# RloB-like protein and a 63-residue minibinder: a walk through the swaps

Target, RloB-like protein from Bacillota: MTERKETRQYTLTVEGETEKMYFEWLQKEINTSENARYKVKINASIQQFPLSYIKKLNTKSTPSVVHICDVEGKSAEDIEKFHNVLSQLKEAKEQKHVEYRLGYTNLTFELWMILHKKECNSPFSDRSQYLAPINSAYNEKFNSLKSYKEERNFKRCLSKLSLSDVKDAVRRAEKITRNNKEIGNPQKSYKGFRYYQDNPSLSIWKIVEEILTECIQ

Starting minibinder: MTEKDEKAAELQFQRLFMAAYEASGGNPKNPERRFMLEIADDKEKYREFLRFLAAVIRAEEGQ

The two are predicted to dock like this:
């Protein structure tokens, strides 16, 4: 007897191709897992401007969206860029009554990818410093983050991951979050969104944990 | 376009984008708001506009 699984749907906006490929990979891994309770549909759309995305939404069928983005740095310009994104999320809620949640990574998405294979607890001054941990984590020899992000190279890294690695990443990210609270990493609030000022810090793990908890036994 | 030029252009676009939104006073038909949304919504238009902004920023720095 063939059982038809119910589908759980998640709507995300992401800033780049690697994030999109990651969530497409996660969808496939869950949907091919023997342990899946549900089929999953992860709608990951590339949108650097969340506010432009909301005019395309059917708000009756998409009441909640998670925006995946990077903090990128601590300079005034980096913070202004990040705060502009947060302002857009608040404005989207006010204009369309869409619950836009934040899934950030500080400094960048590469931190999340490293956490699938190993701890990454050191603060970095620049995102190029993620290259060595990426190479270590995935047993690769990329010469640059640009090379790592090329579709074939990034998908090769994804092929080395399992759902067990995703669960490990969630655990490692939660540990980072607890440590940030304990060491007094300044927690900032802007337009109703909270984030830790200093890297490493992240909240992207919360949507991933939610998906796993609902869809995997 | 260099990485420095791109980063500066991205920040400038974000400033213009939010300024148009704030100036519109919530009016969805405001022409500046619609213009910025059209650019933001189209990957090719966005990249072309960033190249334009980068050129303007360089010209201003050269003065």
């Amino acid at each position: 007897m063939t059982e038809r699984k119910e589908t759980r749907q998640y709507t995300l906006t992401v800033e780049g191709e690697t994030e999109k490929m990651y969530f497409e990979w996660l969808q496939k891994e869950i949907n091919t897992s023997e342990n899946a309770r549900y089929k999953v549909k992860i709608n990951a759309s590339i949108q650097q401007f969340p506010l432009s995305y909301i005019k395309k939404l059917n708000t009756k069928s998409t009441p909640s969206v998670v925006h995946i983005c990077d903090v990128e740095g601590k300079s005034a310009e980096d913070i202004e860029k990040f705060h502009n994104v947060l302002s857009q999320l608040k404005e989207a809620k006010e204009q369309k009554h869409v619950e836009y949640r934040l899934g950030y990574t500080n400094l960048t998405f590469e931190l999340w990818m490293i956490l699938h294979k190993k701890e990454c607890n050191s603060p970095f001054s620049d995102r190029s410093q993620y290259l060595a941990p990426i190479n270590s984590a995935y047993n690769e020899k990329f010469n640059s983050l640009k090379s790592y992000k090329e579709e074939r190279n990034f998908k090769r890294c994804l092929s080395k991951l399992s759902l067990s690695d995703v669960k490990d990443a969630v655990r490692r990210a939660e540990k980072i979050t607890r440590n940030n609270k304990e060491i007094g990493n300044p927690q900032k609030s802007y337009k109703g969104f909270r984030y830790y000022q200093d890297n490493p810090s992240l909240s992207i793990w919360k949507i991933v944990e939610e998906i796993l908890t609902e869809c995997i036994q | 376009m260099t990485e420095k030029d791109e980063k500066a252009a991205e920040l400038q676009f974000q400033r213009l984008f939010m300024a148009a939104y704030e100036a519109s006073g919530g009016n969805p038909k405001n022409p500046e708001r619609r213009f910025m949304l059209e650019i933001a919504d189209d990957k090719e238009k966005y990249r072309e506009f960033l190249r334009f902004l980068a050129a303007v920023i360089r010209a201003e720095e050269g003065q």

Nothing here was measured at the bench: the structures and the effects of every swap are computed predictions.

## L37F + Y46R

We began with two positions on the binder. Leu37, on helix 2, packed on the target's Ser52. Tyr46, on helix 3, packed on the target's Phe49. The first swap traded one greasy side chain for a larger aromatic one; the second traded an aromatic ring for a positive charge.

The pair was expected to be a stronger binder, by a plain margin, so both swaps were carried forward. Phe37 now reached the target's Leu51 as well as Ser52, while Arg46 made only slight contact with Gln48 and Phe49. Elsewhere, the binder's Tyr21 gained hydrogen bonds to the target's Glu91 and Gln95, though Arg33 lost its own bond to Gln95. The larger ring at 37 probably helped by covering more greasy surface, but the two swaps were not separated.

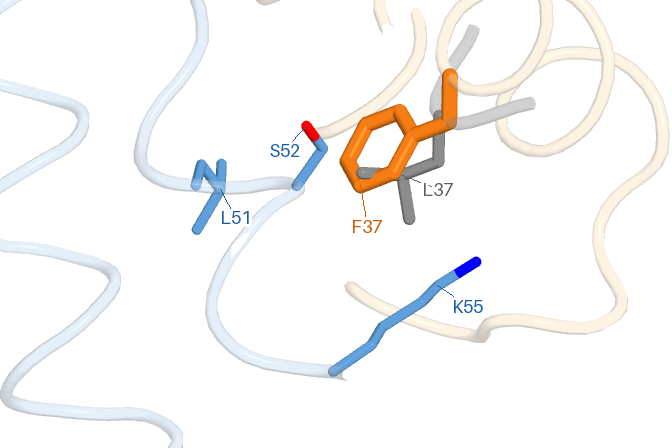
Close-up of L37F, with the old side chain in gray, the new one in orange and the target's Leu51, Ser52 and Lys55 in blue. Only one of the repeated predictions is pictured each time, with dashes for its possible hydrogen bonds; only those that persist from model to model count as bonds in the text.

## M18Q + R46M

Next came Met18, on the binder's helix 1, which packed on the target's Leu51 and Gln88. It became glutamine, while the newly placed Arg46, still only grazing Gln48 and Phe49, became methionine.

This variant was predicted to be harmful, and heavily so. The model no longer settled on a placement it could trust, so there were no new contacts to read. One likely factor is that glutamine is more polar than methionine and suits Leu51 less well. The best design so far kept Met18 and Arg46.

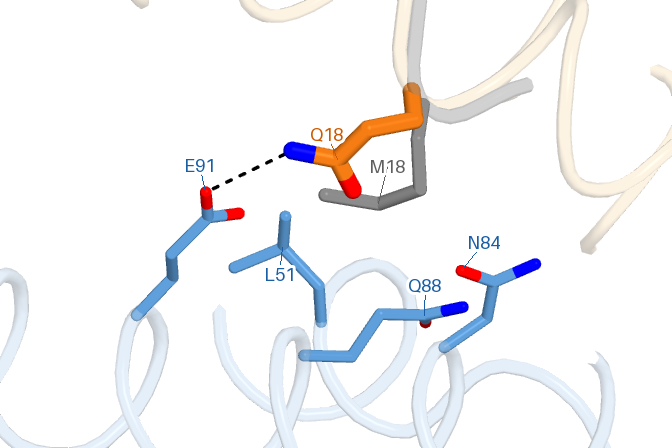
Close-up of M18Q, with the target's Leu51, Asn84, Gln88 and Glu91.

## Q14V + F17L

Two more helix 1 positions followed. The binder's Gln14 packed on the target's Phe49, Lys81 and Asn84, and its backbone hydrogen-bonded to Asn84. One turn along, Phe17 packed on Phe49, Leu51 and Gln88. Both received smaller, greasy side chains.

The swaps were predicted to be damaging together, by a large margin, and were dropped. Again the modelled complex gave no dependable contacts. Both new side chains are smaller than the old ones, so lost coverage of the target is a reasonable guess.

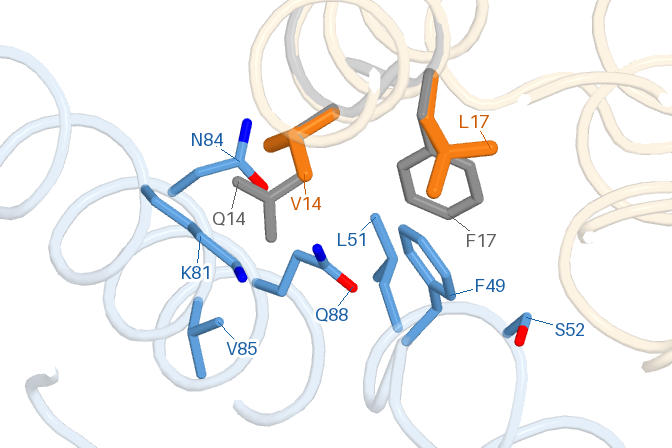
Close-up of Q14V and F17L, laid onto the earlier design's pose, with the target's Phe49, Leu51, Ser52, Lys81, Asn84, Val85 and Gln88.

## K7Y + Q14F + F17H + M18H

This variant changed four helix 1 residues at once. Lys7 formed a salt bridge with the target's Asp78. Gln14, Phe17 and Met18 held the contacts we have just met, spread over Phe49, Leu51, Lys81, Asn84 and Gln88.

It was expected to be a far weaker binder, and the best design so far stood. The model offered no reliable placement. Tyrosine at 7 cannot replace lysine's positive charge beside Asp78, and that may have contributed. With four swaps together, Phe14 cannot be judged alone.

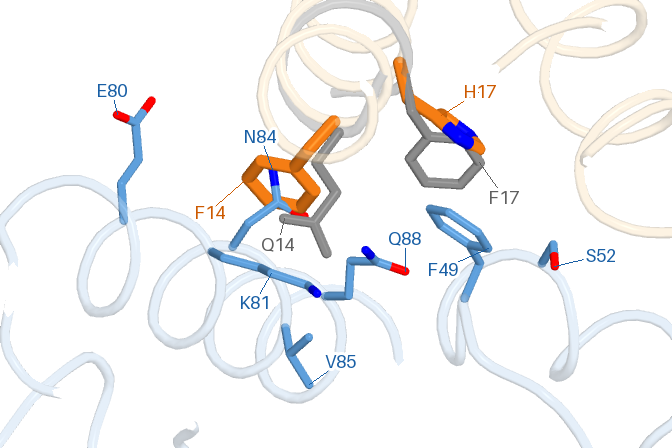
Close-up of Q14F and F17H, laid onto the earlier design's pose, with the target's Phe49, Ser52, Glu80, Lys81, Asn84, Val85 and Gln88.

## K7E + A40K

Lys7 came up again, this time with its charge reversed. Its partner on the target was still Asp78. The second swap was on helix 2, where the binder's small Ala40 packed on the target's Phe49 and was replaced by a long, charged lysine.

Together they were predicted to be strongly harmful, and neither was kept. No trustworthy interface emerged. Glutamate at 7 would set a negative charge near the negative Asp78, a likely source of repulsion, though Lys40 may share the blame.

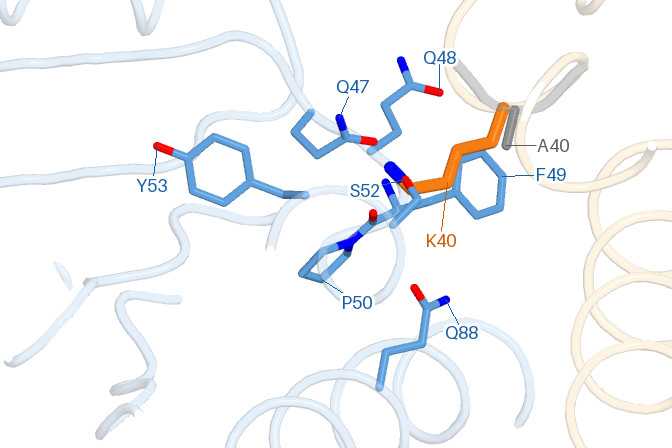
Close-up of A40K, laid onto the earlier design's pose, with the target's Gln47, Gln48, Phe49, Pro50, Ser52, Tyr53 and Gln88.

## L11M + F37Y

These two swaps look gentle on paper. The binder's Leu11, on helix 1, packed on the target's Glu77, Glu80 and Lys81. Phe37, carried forward from the first variant, packed on Leu51 and Ser52. Methionine is still greasy, and tyrosine is still aromatic.

Even so, the variant was predicted to be highly damaging, and Leu11 and Phe37 stayed. The model found no pose worth reading. The earlier contacts do not explain so large an effect from such modest changes, nor do they show which swap mattered more.

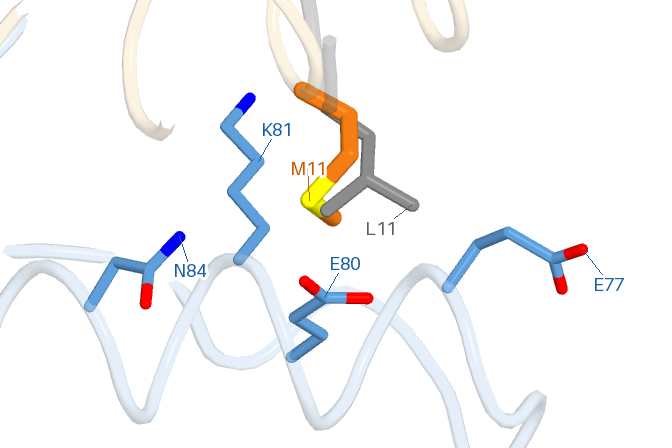
Close-up of L11M, with the target's Glu77, Glu80, Lys81 and Asn84.

## E10V + F17V

The binder's Glu10, on helix 1, made a salt bridge with the target's Lys81. Phe17 still packed on Phe49, Leu51 and Gln88. Both became valine, which is small and uncharged.

The result was expected to be a much weaker binder, and the best design so far was unchanged. The computed complex was too uncertain to show what valine touched. Valine cannot pair with Lys81, and it is much smaller than phenylalanine; either loss could have mattered.

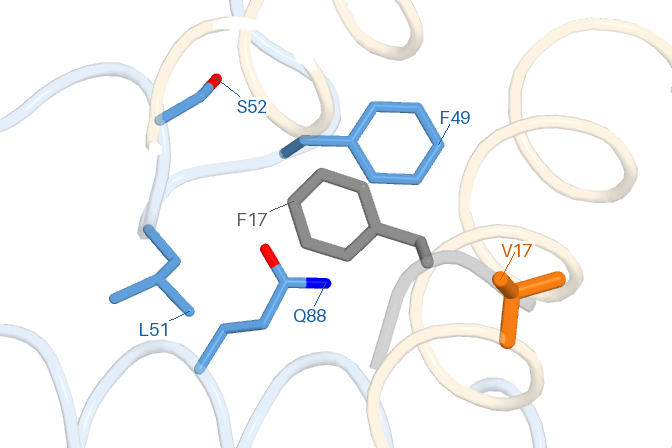
Close-up of F17V, laid onto the earlier design's pose, with the target's Phe49, Leu51, Ser52 and Gln88.

## E10D + F17L

The same two positions returned with milder swaps. Aspartate kept the negative charge that faced the target's Lys81, and leucine kept a greasy side chain at 17, without the aromatic ring.

This variant was predicted to be disadvantageous, plainly but not drastically, so it was set aside. Here the contacts could be read. Asp10 kept the salt bridge with Lys81. Leu17 still packed on Phe49 but lost Leu51 and Gln88, and the binder's Gln14 lost its packing on Lys81 and its backbone hydrogen bond to Asn84. The smaller side chain at 17 is the likelier weak point, since the charge pair survived.

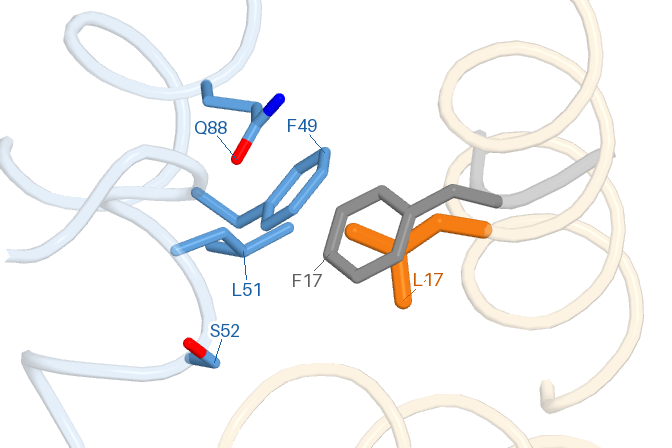
Close-up of F17L, with the target's Phe49, Leu51, Ser52 and Gln88.

## R15Y + M18H + Y21L + F37T

Four binder positions moved here. Arg15 made a salt bridge with the target's Glu80. Met18 packed on Leu51 and Gln88. Tyr21 packed on Leu51 and Glu91 and hydrogen-bonded to Glu91 and Gln95. Phe37 packed on Leu51 and Ser52.

The combination was predicted to be severely harmful, and all four original residues stayed. No interface could be read with confidence. Three of the four old residues touched Leu51, so weaker greasy contact there is one plausible reason, but the swaps cannot be told apart.

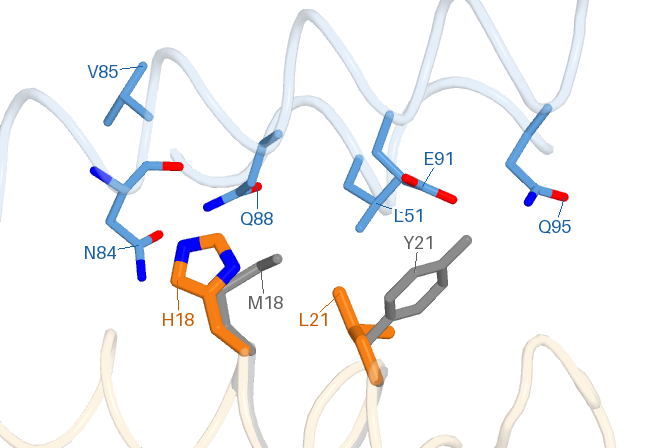
Close-up of Y21L and M18H, laid onto the earlier design's pose, with the target's Leu51, Asn84, Val85, Glu91, Gln88 and Gln95.

## E10K + R15L

Both swaps fell on charged helix 1 residues. The binder's Glu10 paired with the target's Lys81, and its Arg15 paired with Glu80. The first position now took a positive charge, and the second lost its charge.

The variant was expected to be a far weaker binder and was not carried forward. The model could not place it convincingly. Lys10 would face the like-charged Lys81, while Leu15 could no longer pair with Glu80, so poorer charge matching probably played a part.

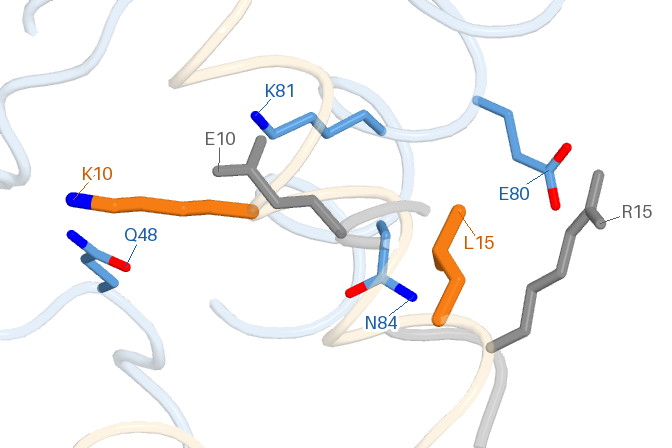
Close-up of R15L and E10K, laid onto the earlier design's pose, with the target's Gln48, Glu80, Lys81 and Asn84.

## D5E + Q14Y + P28E + K29N

Three of these four binder residues, Asp5 on helix 1 and Pro28 and Lys29 in a loop, had no steady contact with the target. The fourth, Gln14, packed on Phe49, Lys81 and Asn84, with its backbone hydrogen-bonded to Asn84.

This set was predicted to be highly advantageous, and all four swaps joined the best design so far. Tyr14 kept the old contacts, added packing on Val85, and its side chain hydrogen-bonded to the backbone of the target's Gln48. Glu28 only brushed Lys55, while Glu5 and Asn29 had no steady contact. Tyrosine offers both an aromatic ring and a polar group, which probably suited this spot, though the other three swaps may have contributed.

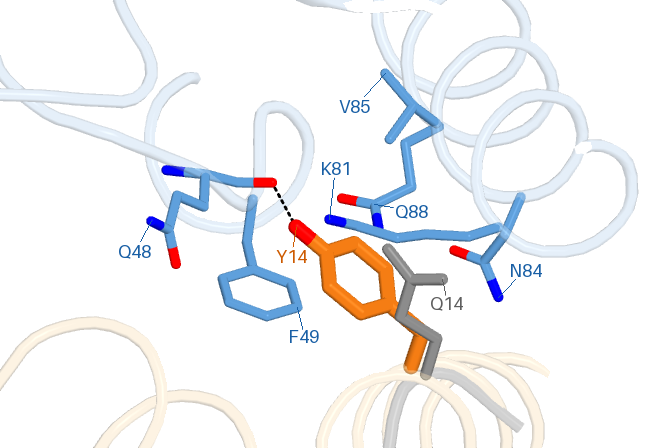
Close-up of Q14Y, with the target's Gln48, Phe49, Lys81, Asn84, Val85 and Gln88.

## Q12L + E32V

The binder's Gln12, on helix 1, and Glu32, on helix 2, had no steady contact with the target. Each polar residue was replaced by a greasy one.

The pair was predicted to be harmless, with no real change either way, and the best design so far stayed as it was. Neither Leu12 nor Val32 gained a steady contact, which fits positions that lie away from the interface.

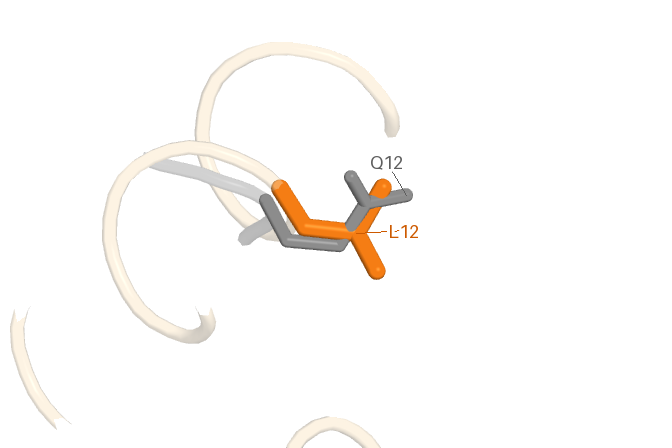
Close-up of Q12L, where no target residue is close enough to be drawn.

## F13Q + F37L

The binder's Phe13, on helix 1, packed on the target's Phe49. Phe37 packed on Leu51 and Ser52, and this swap returned it to the leucine of the starting design.

The variant was expected to be a far weaker binder, and both phenylalanines were retained. The modelled interface was too unsure to interpret. Glutamine has no aromatic ring to set against Phe49, so F13Q may well have hurt, but F37L came with it.

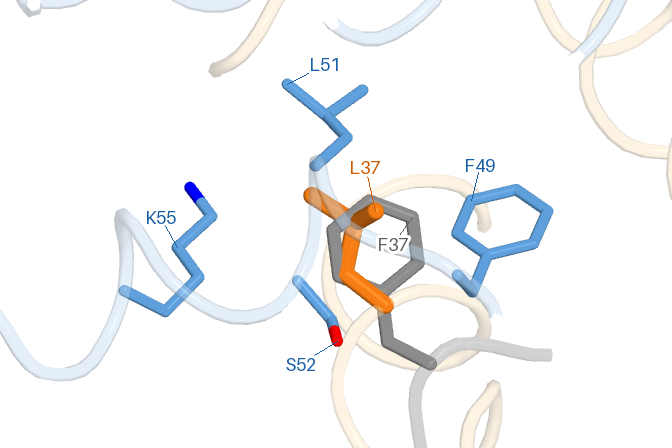
Close-up of F37L, with the target's Phe49, Leu51, Ser52 and Lys55.

## R15Y + Y21L

Two swaps from the earlier group of four now appeared without the other two. The binder's Arg15 still paired with the target's Glu80, and Tyr21 still packed on Leu51 and Glu91 while hydrogen-bonding to Glu91 and Gln95.

Together they were predicted to be damaging on a large scale, and neither was kept. No dependable pose came out. Leucine has no polar group to hydrogen-bond with Glu91 or Gln95, which may explain part of the loss; R15Y may explain the rest.

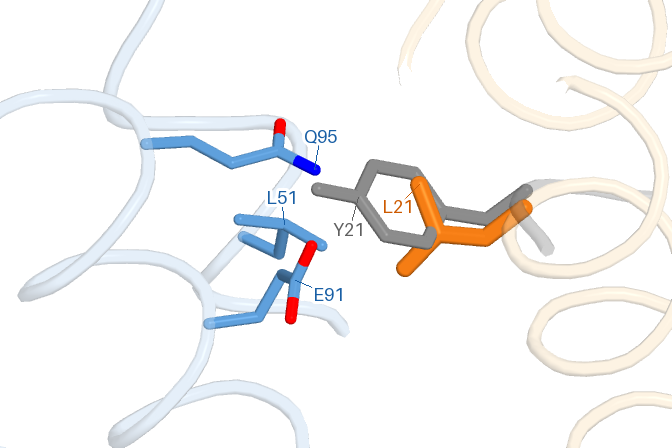
Close-up of Y21L, with the target's Leu51, Glu91 and Gln95.

## R15N + Y21L

Here Y21L stayed the same and only the partner swap differed: Arg15 became asparagine, which is smaller, polar and uncharged. The old contacts were again the salt bridge to the target's Glu80 and Tyr21's hold on Leu51, Glu91 and Gln95.

This variant, too, was predicted to be very harmful, so the best design so far remained. Its contacts could not be read. Like tyrosine, asparagine lacks the positive charge that paired with Glu80, a plausible common weakness, although Y21L was present both times.

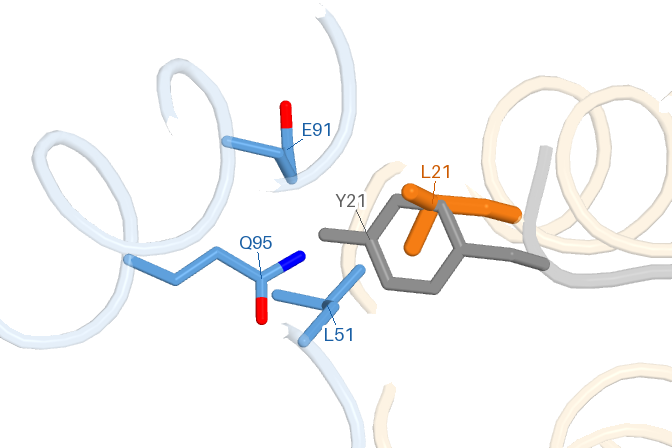
Close-up of Y21L, in the variant that also carried R15N, with the target's Leu51, Glu91 and Gln95.

## Y14Q + R46Y

This variant put the starting residues back at two positions. The binder's Tyr14 packed on Phe49, Lys81, Asn84 and Val85 and hydrogen-bonded to the backbone of Gln48. Arg46 by now hydrogen-bonded to the target's Gln48 and packed on Phe49.

It was expected to be a weaker binder, by a plain margin, and Tyr14 and Arg46 stayed. Gln14 kept Lys81, Asn84 and its backbone hydrogen bond, but lost Phe49, Val85 and the bond to Gln48. Tyr46 kept only its packing on Phe49. A new salt bridge from the binder's Glu3 to the target's Arg127 evidently did not make up the difference. Losing both hydrogen bonds to Gln48 is a likely reason.

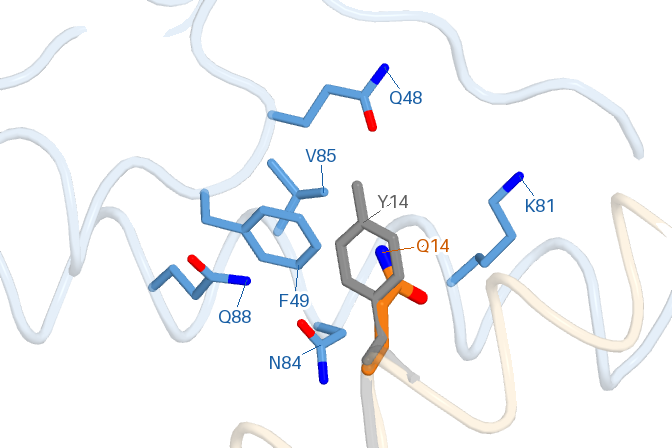
Close-up of Y14Q, with the target's Gln48, Phe49, Lys81, Asn84, Val85 and Gln88.

## Y21K + F37L

Tyr21 was tested with a positive charge, next to the target's negative Glu91. Alongside it, Phe37, packed on Leu51 and Ser52, again became leucine.

The pair was predicted to be plainly damaging and was not adopted. Lys21 did form a salt bridge with Glu91, but the packing on Leu51 and the hydrogen bond to Gln95 were gone. Leu37 kept Ser52 and lost Leu51. Both swaps therefore gave up contact with greasy Leu51, which probably outweighed the new charge pair.

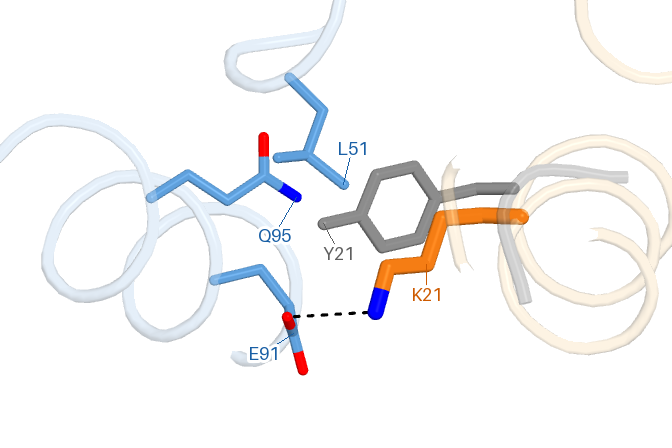
Close-up of Y21K, with the target's Leu51, Glu91 and Gln95.

## The best design overall

The best design overall was the one that carried L37F, Y46R, D5E, Q14Y, P28E and K29N. It was predicted to be a far stronger binder than the starting design, with a confidently modelled interface.

Final minibinder: MTEKEEKAAELQFYRLFMAAYEASGGNENNPERRFMFEIADDKEKRREFLRFLAAVIRAEEGQ

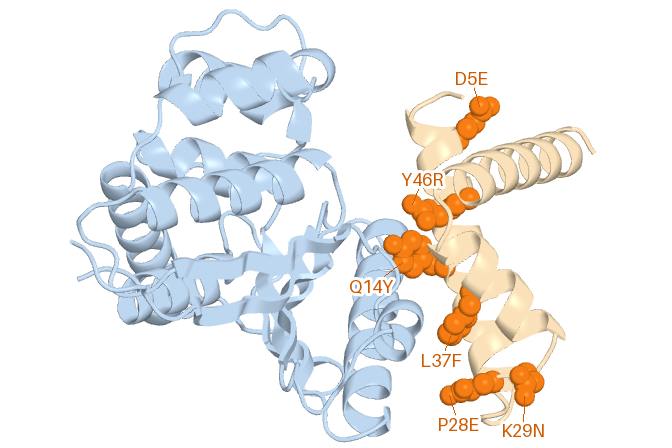
The whole final complex, with the target in pale blue, the binder in pale orange and the side chains that differ from the start as orange spheres.

## What this target wants from a binder

The predictions favored a helix 1 that mixes aromatic, greasy and charged side chains. Around the target's Phe49 and Leu51, they favored keeping Phe13, Phe17 and Met18. Every replacement tried at these positions came in a weaker variant, though always with company. Position 14 favored tyrosine, which met Phe49 and the backbone of Gln48 together; valine, phenylalanine and a return to glutamine all sat in weaker variants.

The charged positions favored matching the target: Lys7 to Asp78, Glu10 to Lys81 and Arg15 to Glu80. Aspartate at 10 preserved its salt bridge, so the negative charge seems to matter there. Reversed or missing charges at these positions are best avoided.

Tyr21 favored a side chain that can both pack on Leu51 and hydrogen-bond; leucine and lysine each gave up part of that. On helix 2, phenylalanine at 37 was favored over leucine, tyrosine and threonine, and small Ala40 over lysine. On helix 3, arginine at 46 was favored over tyrosine and methionine. Leu11 was best left alone, for reasons the contacts do not show.

Positions 12 and 32 touched nothing steadily and tolerated change. Since nearly every swap traveled with others, these preferences remain predictions about combinations, and testing the swaps singly would sharpen them.